Target, a histidine phosphatase family protein from Actinomycetota: MTVIHLVRHGRTAANAGGRLQGRLDLPIDDVGETQVAALSAAFARIDRLISSPSLRARQTAAVFGVDVELDERWLEMDFGEFDGAQMSELPREVLRRWMTSPDFTPEGGESLSALAARVNSACDELAVAARDQVIVVVTHATPIKVAMAWALGVGADIVWRSQVDHARITTLTVGDRGPALAGFNVAPSR
Starting binder, a nanobody of 125 residues: EVQLQASGGGFVQPGGSLRLSCAASGYTLSRINMGWFRQAPGKEREFVSAIFGRRGVTTYYADSVKGRFTISRDNSKNTVYLQMNSLRAEDTATYYCAPTGRLKRSNKMIPLAYWGQGTQVTVSS

Predicted complex (target, then binder):
């Protein structure tokens, strides 16, 4: 059985300020550093450590002190024209379209369906290639929610109905009966 | 706290040699991939060399330094080295060591973080 631990990066100034953060490449902030320090001993075993190449994810992954594989398929959604925008100031029409139209694409960005395709591809690869391994993936809120949908065999629209907090852990297992959700949004316990 | 200390820079004439060292505290360098990056005045930081060694030792070099630079690791001293031979004026830069990742699709080398200060290498007649 393969275990996949999905970890959301530590907090950044954009998160603290309520700003949308796709390709905006800020470092984790002081609170983020405290959050990720709690992760450093969360896993007794890590056979593979994978990270989104975003600075905030790389900084989070670095606390584990093991080799890191960088995989662009784990990047956050590219919000295009809305990257860096105050979430409270987004037009309600944009939010509605995101929630109801998985193919909606902000100018210069990507749709939920495009993100789902790349994250599903990464998950499929881990399910086939990884055998009796503990895999940790440091990534972002949307990719974690899509990976959860992948494990549950449901559509990616649950992205809008779930919450994943900074430095929290979502665990998937892949056994003979396929993928399953084993833990959701769990704080590091030490 | 993780600290990386790059040292061994200095002034050298063209054709000369220097050996840079990267020592760590808070990290066991034999368990992670390490790289050297450099930044010349007015230019972006660029990849120089990396040593990947979780399962056997694999080394990587930027085209501009192949055949002249050699990366190595001494696990007993928890130190990574960059031996720089046949130095040229264009090698003048601040050199940084960093834990390093490789992008899956492009194989581009990216530092995970820059923890610490670099060491200046100046090649001038």
């Amino acid at each position: 059985m393969t275990v996949i631990h999905l970890v959301r990066h530590g907090r950044t100034a954009a998160n603290a300020g309520g700003r949308l953060q796709g390709r905006l490449d800020l470092p984790i902030d002081d609170v983020g550093e405290t959050q990720v320090a709690a992760l450093s001993a969360a896993f007794a075993r890590i056979d593979r450590l994978i990270s989104s190449p975003s600075l905030r994810a790389r900084q989070t992954a670095a606390v584990f002190g093991v080799d890191v594989e960088l995989d662009e398929r784990w990047l956050e959604m590219d919000f295009g024209e809305f990257d860096g925008a105050q979430m409270s100031e987004l037009p309600r029409e944009v939010l509605r379209r995101w929630m109801t139209s998985p193919d909606f694409t902000p100018e210069g960005g990507e749709s939920l369906s495009a993100l789902a395709a790349r994250v599903n591809s990464a998950c499929d690869e881990l399910a086939v290639a990884a055998r009796d391994q503990v895999i940790v993936v440091v990534t972002h809120a949307t990719p974690i929610k899509v990976a959860m949908a992948w494990a549950l065999g449901v559509g990616a629209d649950i992205v809008w109905r779930s919450q994943v907090d900074h430095a929290r852990i979502t665990t998937l297992t892949v056994g003979d009966r396929g993928p399953a959700l084993a833990g959701f949004n769990v704080a590091p316990s030490r | 706290e993780v600290q990386l200390q790059a040292s061994g820079g200095g002034f050298v004439q063209p054709g000369g040699s220097l050996r840079l060292s990267c020592a760590a505290s808070g990290y066991t360098l034999s368990r992670i991939n390490m790289g050297w990056f450099r930044q010349a005045p007015g230019k972006e930081r660029e990849f120089v060399s990396a040593i990947f060694g979780r399962r056997g030792v694999t080394t990587y070099y930027a085209d501009s330094v192949k055949g002249r630079f050699t990366i190595s690791r001494d696990n007993s001293k928890n130190t990574v080295y960059l031996q720089m031979n046949s130095l040229r004026a264009e090698d003048t830069a601040t050199y940084y060591c960093a834990p390093t990742g490789r992008l899956k699709r492009s194989n581009k080398m990216i530092p995970l973080a820059y923890w610490g200060q670099g060491t200046q290498v100046t090649v001038s007649s």

Enzymes of this family use a histidine in catalysis. Residues are numbered straight along each chain as shown, not by an antibody scheme. The structures and binding effects below are all computed estimates, and only experiments could confirm them.

The site on the target combined a greasy patch with scattered charge. Helices supplied L55, R58, Q59, A62 and E125, a strand supplied E69, L70 and D71, and loops supplied I46, D47, P53, G65, V66, D67, V68, E72 and R73. The binder met it with two loops. In CDR1, Y27 and I32 lay against G65. In CDR3, L103, I110 and L112 covered the greasy patch around L70, while K104 reached E125. The template was always the best design so far: a mutant's swaps were kept only if it was predicted to bind more strongly.

## Mutant 1: R31Y and R105K

The template's R31, in CDR1, lightly touched the target's G65, V66 and D67. R105, in CDR3, grazed E72. One swap traded charge for an aromatic ring; the other kept the charge.

When R31Y plus R105K was evaluated, this binder was predicted to bind far more weakly than the template. Y31 still brushed G65 and D67, K105 still brushed E72, and the binder's N33 now packed against D67. Contacts this similar don't account for so large a drop, though losing a positive charge near acidic D67 may have contributed.

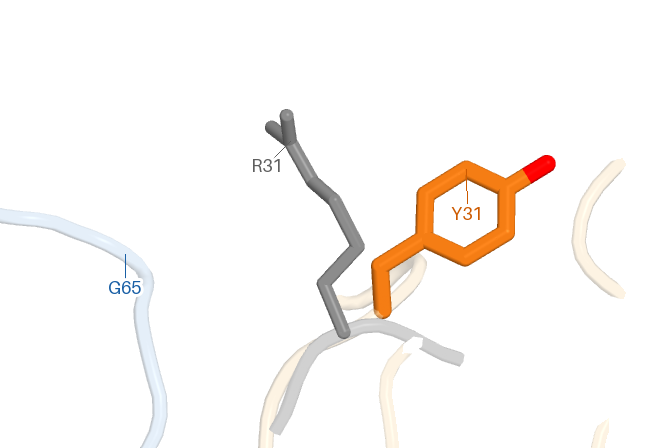
R31Y near the target's G65, with the old side chain gray, the new one orange and the target blue. These views use one predicted model apiece and draw its polar contacts as dashes; a bond that most other predictions lack is treated as absent in the text.

## Mutant 2: I32N and N33D

Both swaps sat in CDR1. I32 packed on the target's G65 and V66, and N33 made a hydrogen bond to D67 through its own backbone.

For this binder, I32N with N33D was predicted to hinder binding badly. Neither new residue could be placed with confidence. A likely reason is that N32 was too polar for the spot beside V66, while D33 brought a negative charge towards D67.

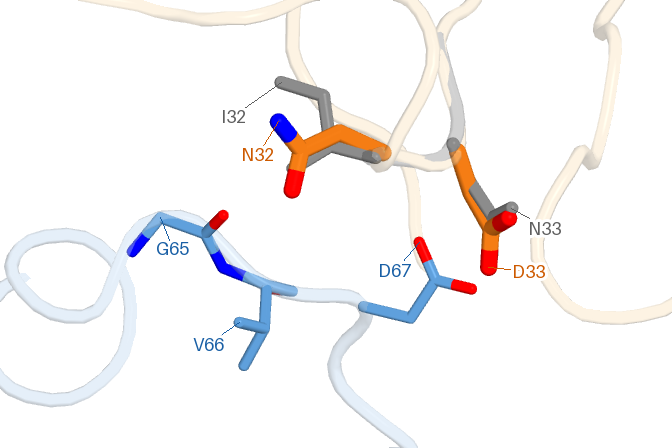
I32N and N33D beside the target's G65, V66 and D67, with the mutant laid onto the template's pose.

## Mutant 3: L103V and K104L

These neighbors sat in CDR3. L103 packed on the target's P53, L70 and E72. K104 shared a backbone-to-backbone hydrogen bond with L70, packed on D71 and formed a salt bridge with E125, despite lying close to the like-charged R73.

The affinity of the L103V, K104L mutant was estimated to be far lower than the template's. The model gave no reliable placement for either residue. Leucine at 104 can't form a salt bridge, which probably hurt, and valine at 103 offered less greasy surface.

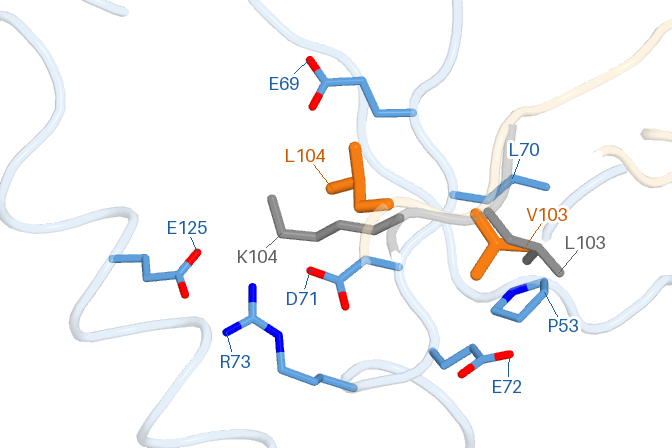
L103V and K104L near the target's P53, E69, L70, D71, E72, R73 and E125.

## Mutant 4: G101T and K104D

G101, in CDR3, made only slight contact with the target's V68 and L70. K104 was again the lysine bonded to L70 and paired with E125.

It was G101T and K104D being evaluated here, and the result was predicted to be a much looser binder than the template. Both new residues were left without a trustworthy position. The likeliest problem was D104, whose negative charge would repel E125 and D71.

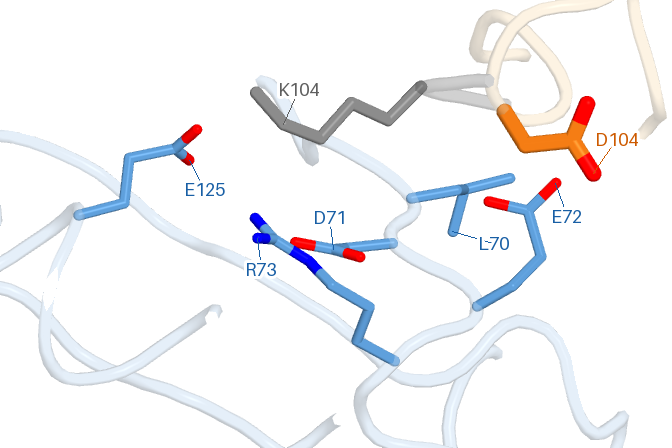
K104D near the target's L70, D71, E72, R73 and E125, with the mutant laid onto the template's pose.

## Mutant 5: L103F and I110W

Two greasy CDR3 residues became larger aromatic ones. L103 packed on the target's P53, L70 and E72, and I110 on R58 and L70.

As far as binding the target goes, this pair was predicted to be strongly detrimental. F103 and W110 kept those same partners, but the surroundings changed: the binder's Y27 left G65, and K104 left D71 and came near R48, another positive charge. R102 gained a backbone-to-backbone hydrogen bond with V68. The added bulk may have pushed neighboring contacts out of place.

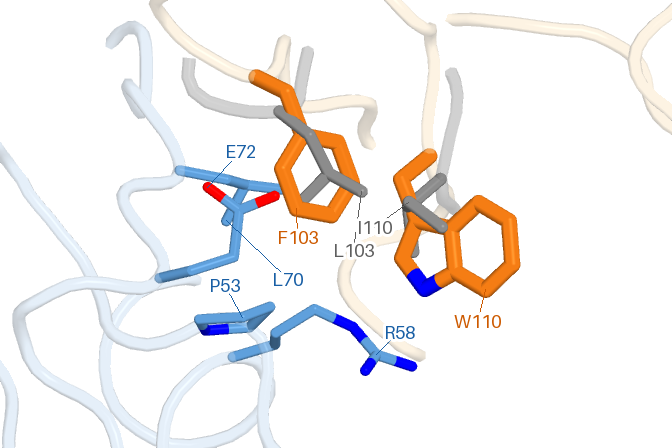
L103F and I110W against the target's P53, R58, L70 and E72.

## Mutant 6: R54S and S106R

R54, in CDR2, lightly touched the target's D67. S106, in CDR3, lightly touched E72. The pair removed a positive charge from one loop and added one to another.

A quick pass on R54S and S106R suggested a large predicted loss of binding. Neither S54 nor R106 settled into a dependable position, and the original contacts were too slight to explain the size of the loss.

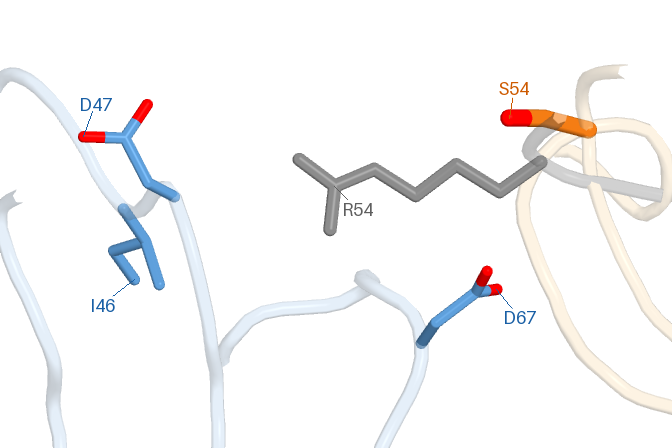
R54S near the target's I46, D47 and D67.

## Mutant 7: R54Y and R102I

R54 was the CDR2 arginine brushing the target's D67. R102, in CDR3, only skimmed L70. Both positive charges were replaced, one by an aromatic residue and one by a greasy one.

With R54Y and R102I evaluated together, the mutant was predicted to bind far more weakly than the template. Neither replacement had a clear position. The modest contacts lost don't explain the result.

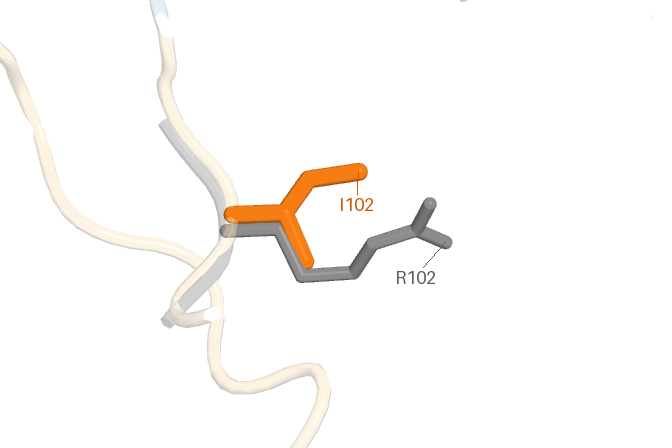
R102I in CDR3, where no target residue lies close enough to be drawn.

## Mutant 8: N33F, L103W, K104H and L112I

This mutant changed CDR1 once and CDR3 three times. N33 held D67 through its backbone, L103 packed on P53, L70 and E72, and K104 bonded to L70 and paired with E125. L112 packed on the target's R58, A62, V68 and L70.

For this binder, the four swaps together were predicted to hinder binding severely. None of the new side chains had a well-defined place. Histidine usually carries less positive charge than lysine, so a weaker pairing with E125 is one plausible factor among several.

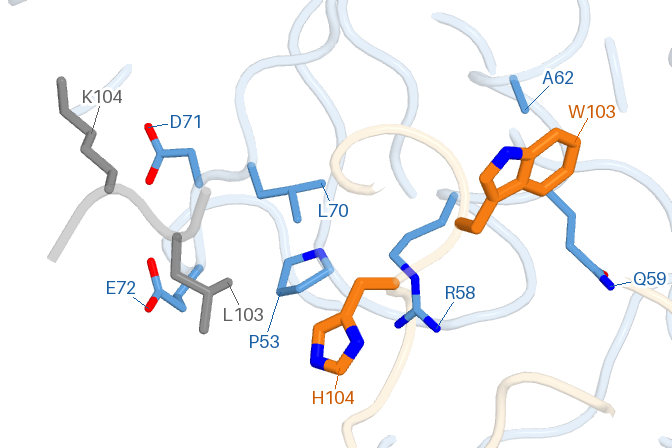
L103W and K104H near the target's P53, R58, Q59, A62, L70, D71 and E72, with the mutant laid onto the template's pose.

## Mutant 9: R54K and L112I

R54K kept the positive charge near D67. L112I exchanged one greasy residue for another of equal size but different branching, at the position packed on the target's R58, A62, V68 and L70.

The affinity of the R54K, L112I mutant was estimated to be far lower than the template's. Both residues lost any confident placement. Since charge and greasiness were preserved, the shape of the side chain at 112 may matter, but the pair doesn't isolate it.

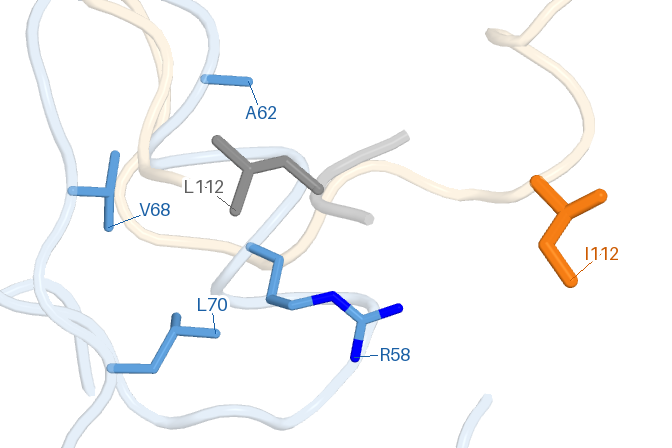
L112I near the target's R58, A62, V68 and L70, with the mutant laid onto the template's pose.

## Mutant 10: R102I and L103W

R102 barely met the target's L70, while its neighbor L103 packed firmly on P53, L70 and E72. The swaps removed a charge and added a large ring.

It was R102I with L103W on trial, and the outcome was predicted to be a much looser binder than the template. The model couldn't settle either residue. Tryptophan may simply have been too big for the space leucine filled.

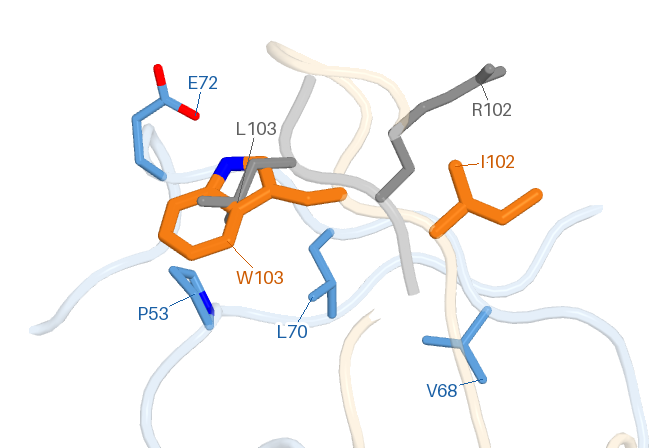
R102I and L103W near the target's P53, V68, L70 and E72.

## Mutant 11: I32M and K104Y

I32, in CDR1, packed on the target's G65 and V66. K104, in CDR3, held L70 through its backbone and E125 through its charge.

As far as binding the target goes, I32M plus K104Y was predicted to be strongly detrimental. Neither M32 nor Y104 came out in a reliable position. Tyrosine lacks lysine's positive charge, so losing the salt bridge to E125 is a reasonable suspect.

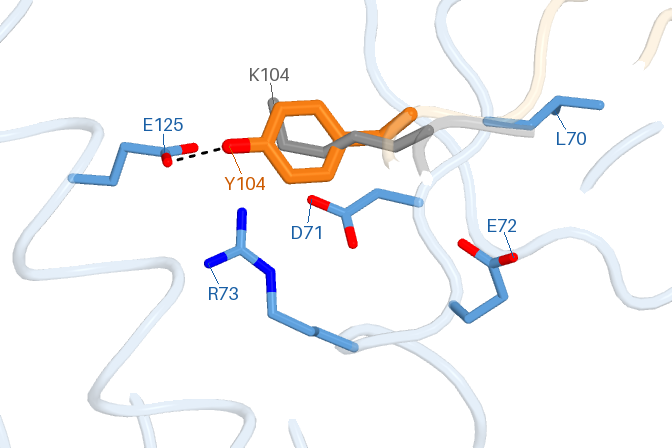
K104Y, from the mutant with I32M, near the target's L70, D71, E72, R73 and E125.

## Mutant 12: R31T and K104Y

K104Y appeared again, this time with R31T. R31 lightly touched the target's G65, V66 and D67, so both swaps removed positive charge near acidic residues.

A quick pass on this pair again pointed to a large predicted loss of binding. Both new residues were poorly defined. The missing charges probably mattered, though their shares can't be separated.

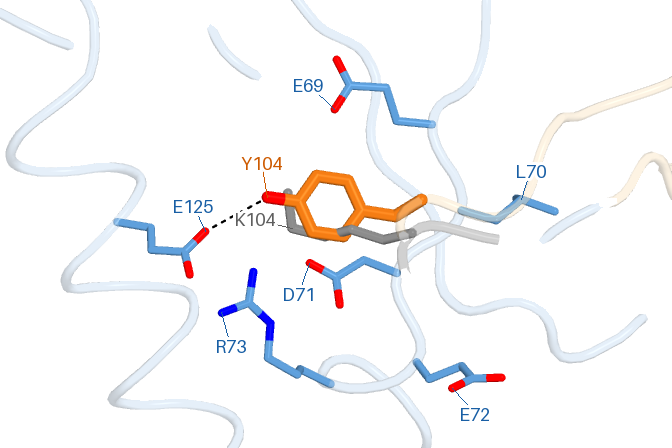
K104Y, from the mutant with R31T, near the target's E69, L70, D71, E72, R73 and E125.

## Mutant 13: Y27F, I32L, R102Y and S106R

In CDR1, Y27 packed on the target's G65 and used its side chain to hydrogen bond with the backbone of A62, while I32 packed on G65 and V66. In CDR3, R102 and S106 made only slight contact with L70 and E72.

When the four swaps were evaluated together, the mutant was predicted to bind far more weakly than the template. No new residue had a secure position. Phenylalanine lacks the hydroxyl that tyrosine used for its hydrogen bond, but with four changes the cause stays open.

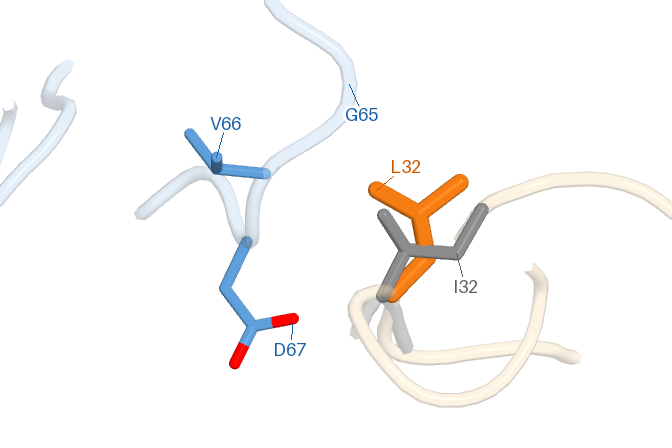
I32L near the target's G65, V66 and D67, with the mutant laid onto the template's pose.

## Mutant 14: R102K, R105Y, I110L and A113G

All four swaps fell in CDR3. R102 skimmed the target's L70, R105 skimmed E72, and I110 packed on R58 and L70. A113 had no steady contact with the target.

For this binder, the four swaps together were predicted to help binding, and all four were carried into the template. K102 formed a backbone-to-backbone hydrogen bond with L70. Y105 hydrogen bonded to R73 and packed on it, L110 kept its predecessor's partners, and G113 lightly touched L55 and Q59. The binder's Y114 also packed on Q59. An aromatic, polar tyrosine suits an arginine neighbor, which may be part of the gain.

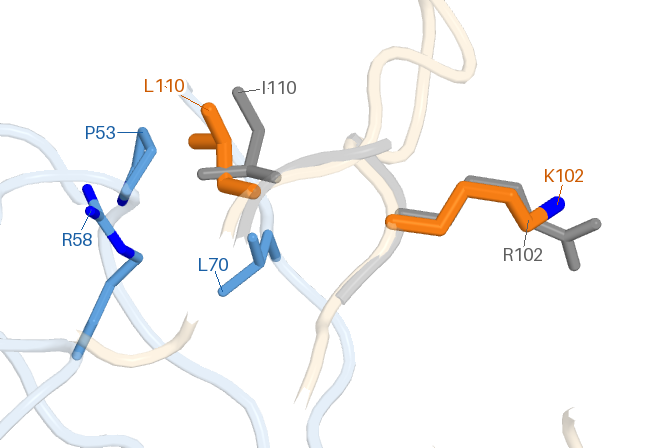
R102K and I110L near the target's P53, R58 and L70.

## Mutant 15: K102Y and K104R

The new template's K102 held the target's L70 backbone to backbone. K104 did the same, while also packing on D71 and pairing with E125. K104R kept the positive charge in a larger side chain.

The affinity of the K102Y, K104R mutant was estimated to be lower than the template's, a plain loss rather than a large one. Y102 kept its bond to L70, and R104 kept both its bond to L70 and its salt bridge. But R104 lost its packing on D71 and now sat near R48 as well as R73, so added repulsion may have cost binding. Y114 moved from Q59 to L55.

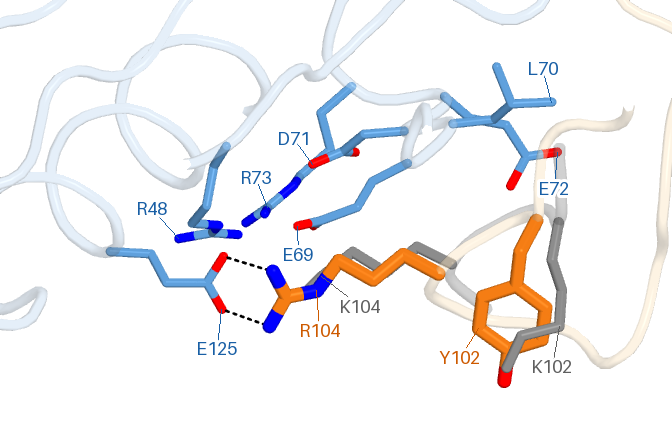
K102Y and K104R near the target's R48, E69, L70, D71, E72, R73 and E125.

## Mutant 16: Y105P and L110V

Y105 hydrogen bonded to the target's R73 and packed on it. L110 packed on R58 and L70. Both CDR3 swaps made the side chain smaller.

It was Y105P and L110V being evaluated, and the product was predicted to be a much looser binder than the template. Neither residue could be positioned with confidence. Proline has no side-chain group to hydrogen bond with R73, and valine covers less greasy surface than leucine; either could have contributed.

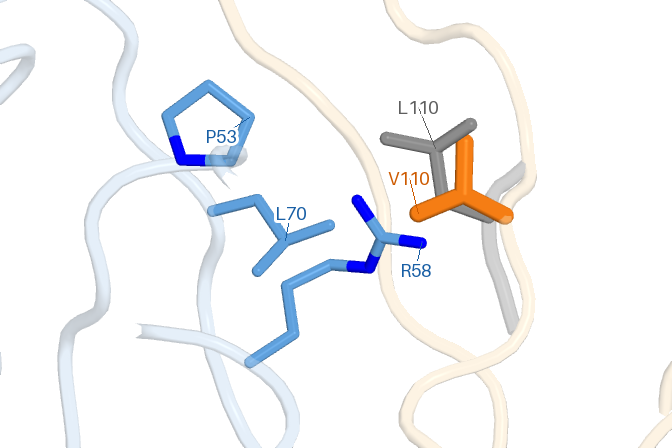
L110V near the target's P53, R58 and L70, with the mutant laid onto the template's pose.

## Mutant 17: L29F and T100V

L29, in CDR1, and T100, in CDR3, had no steady contact with the target. Any effect would have to come through their neighbors.

As far as binding the target goes, the pair was predicted to be beneficial, and both swaps joined the template. F29 and V100 still made no steady contact. R31, however, now used its side chain to hydrogen bond with the backbone of I46, packed on V66, and bonded backbone to backbone with D67. Y27 lost its hydrogen bond to A62. The swaps may have resettled the loops in R31's favor, though which one did so is unknown.

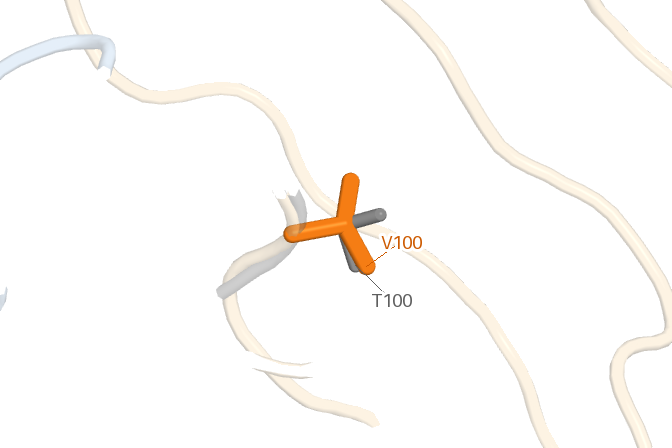
T100V in CDR3, where no target residue lies close enough to be drawn.

## Mutant 18: Y27W, T28V, R31F and L112M

In the updated template, Y27 packed on the target's G65, and T28 bonded to G65 backbone to backbone. R31 held I46, V66 and D67, including a salt bridge with D67. L112 packed on R58, A62 and V68 and shared a backbone-to-backbone hydrogen bond with Q59.

A quick pass on the four swaps suggested a plain predicted loss of binding. W27 packed on A62, F31 packed on A62 and G65, and M112 kept all of L112's contacts. N33 gained a hydrogen bond to D67, but V28 had no steady contact, I32 left G65 and L103 left E72. The uncharged F31 couldn't keep the salt bridge to D67, a likely part of the cost.

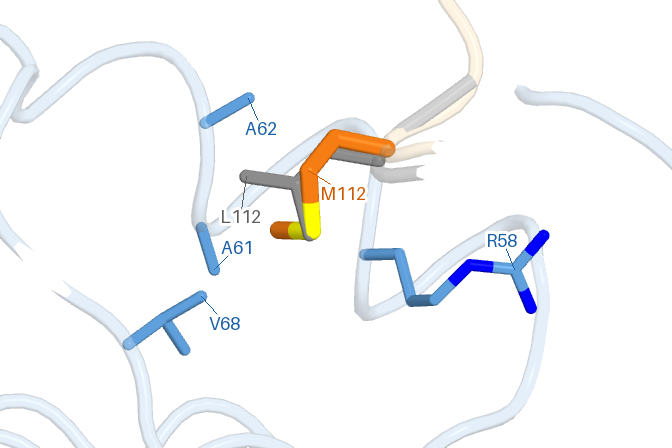
L112M near the target's R58, A61, A62 and V68.

## The final design

The best design was the template from mutant 17, which carried L29F, T100V, R102K, R105Y, I110L and A113G. It was predicted to bind far more strongly than the starting binder.

Final binder: EVQLQASGGGFVQPGGSLRLSCAASGYTFSRINMGWFRQAPGKEREFVSAIFGRRGVTTYYADSVKGRFTISRDNSKNTVYLQMNSLRAEDTATYYCAPVGKLKYSNKMLPLGYWGQGTQVTVSS

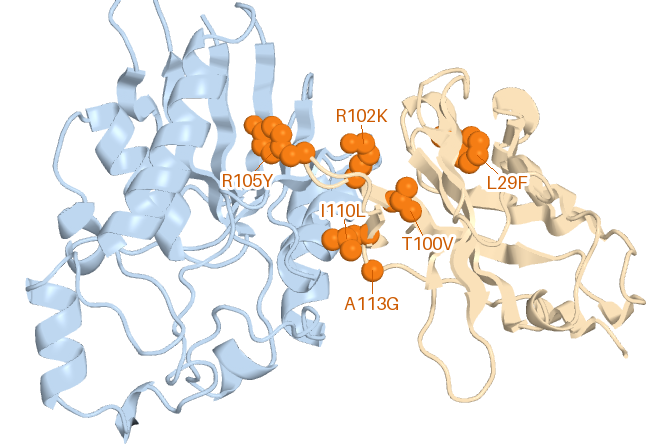
The whole final complex, with the target pale blue, the binder pale orange and the side chains that differ from the start shown as orange spheres.

## What this target wants from a binder

The predictions favor a greasy CDR3 center flanked by well-placed positive charge. Leucine looks best at 103, 110 and 112, facing P53, R58, A62, V68 and L70. At 103, both smaller valine and larger aromatic residues accompanied losses. At 110, leucine came with a gain, and valine and tryptophan with losses. At 112, isoleucine and methionine appeared only in weaker mutants.

Lysine is favored at 104, where it meets E125 and D71. Leucine, aspartate, histidine and tyrosine all came with large losses, and arginine with a smaller one. In CDR1, arginine is favored at 31, opposite D67, since every uncharged replacement accompanied a loss. Isoleucine is favored at 32, against G65 and V66; asparagine, methionine and leucine there all came with losses.

Backbone contacts count too: residues 28, 102, 104, 111, 112 and 113 all held the target this way in the final model. Residues 29 and 100 suggest that positions away from the target can still matter.

Some doubt remains. Every mutant combined swaps, so no single change was proved decisive. Y105 arrived with a gain, yet its contact with R73 was not among the steady contacts of the final model. Changes at 54 and 106 came only with losses that their slight contacts don't explain. The predictions therefore favor keeping the charges at 31 and 104, and avoiding acidic residues near E125 and D71, polar ones against V66, and oversized rings at 103.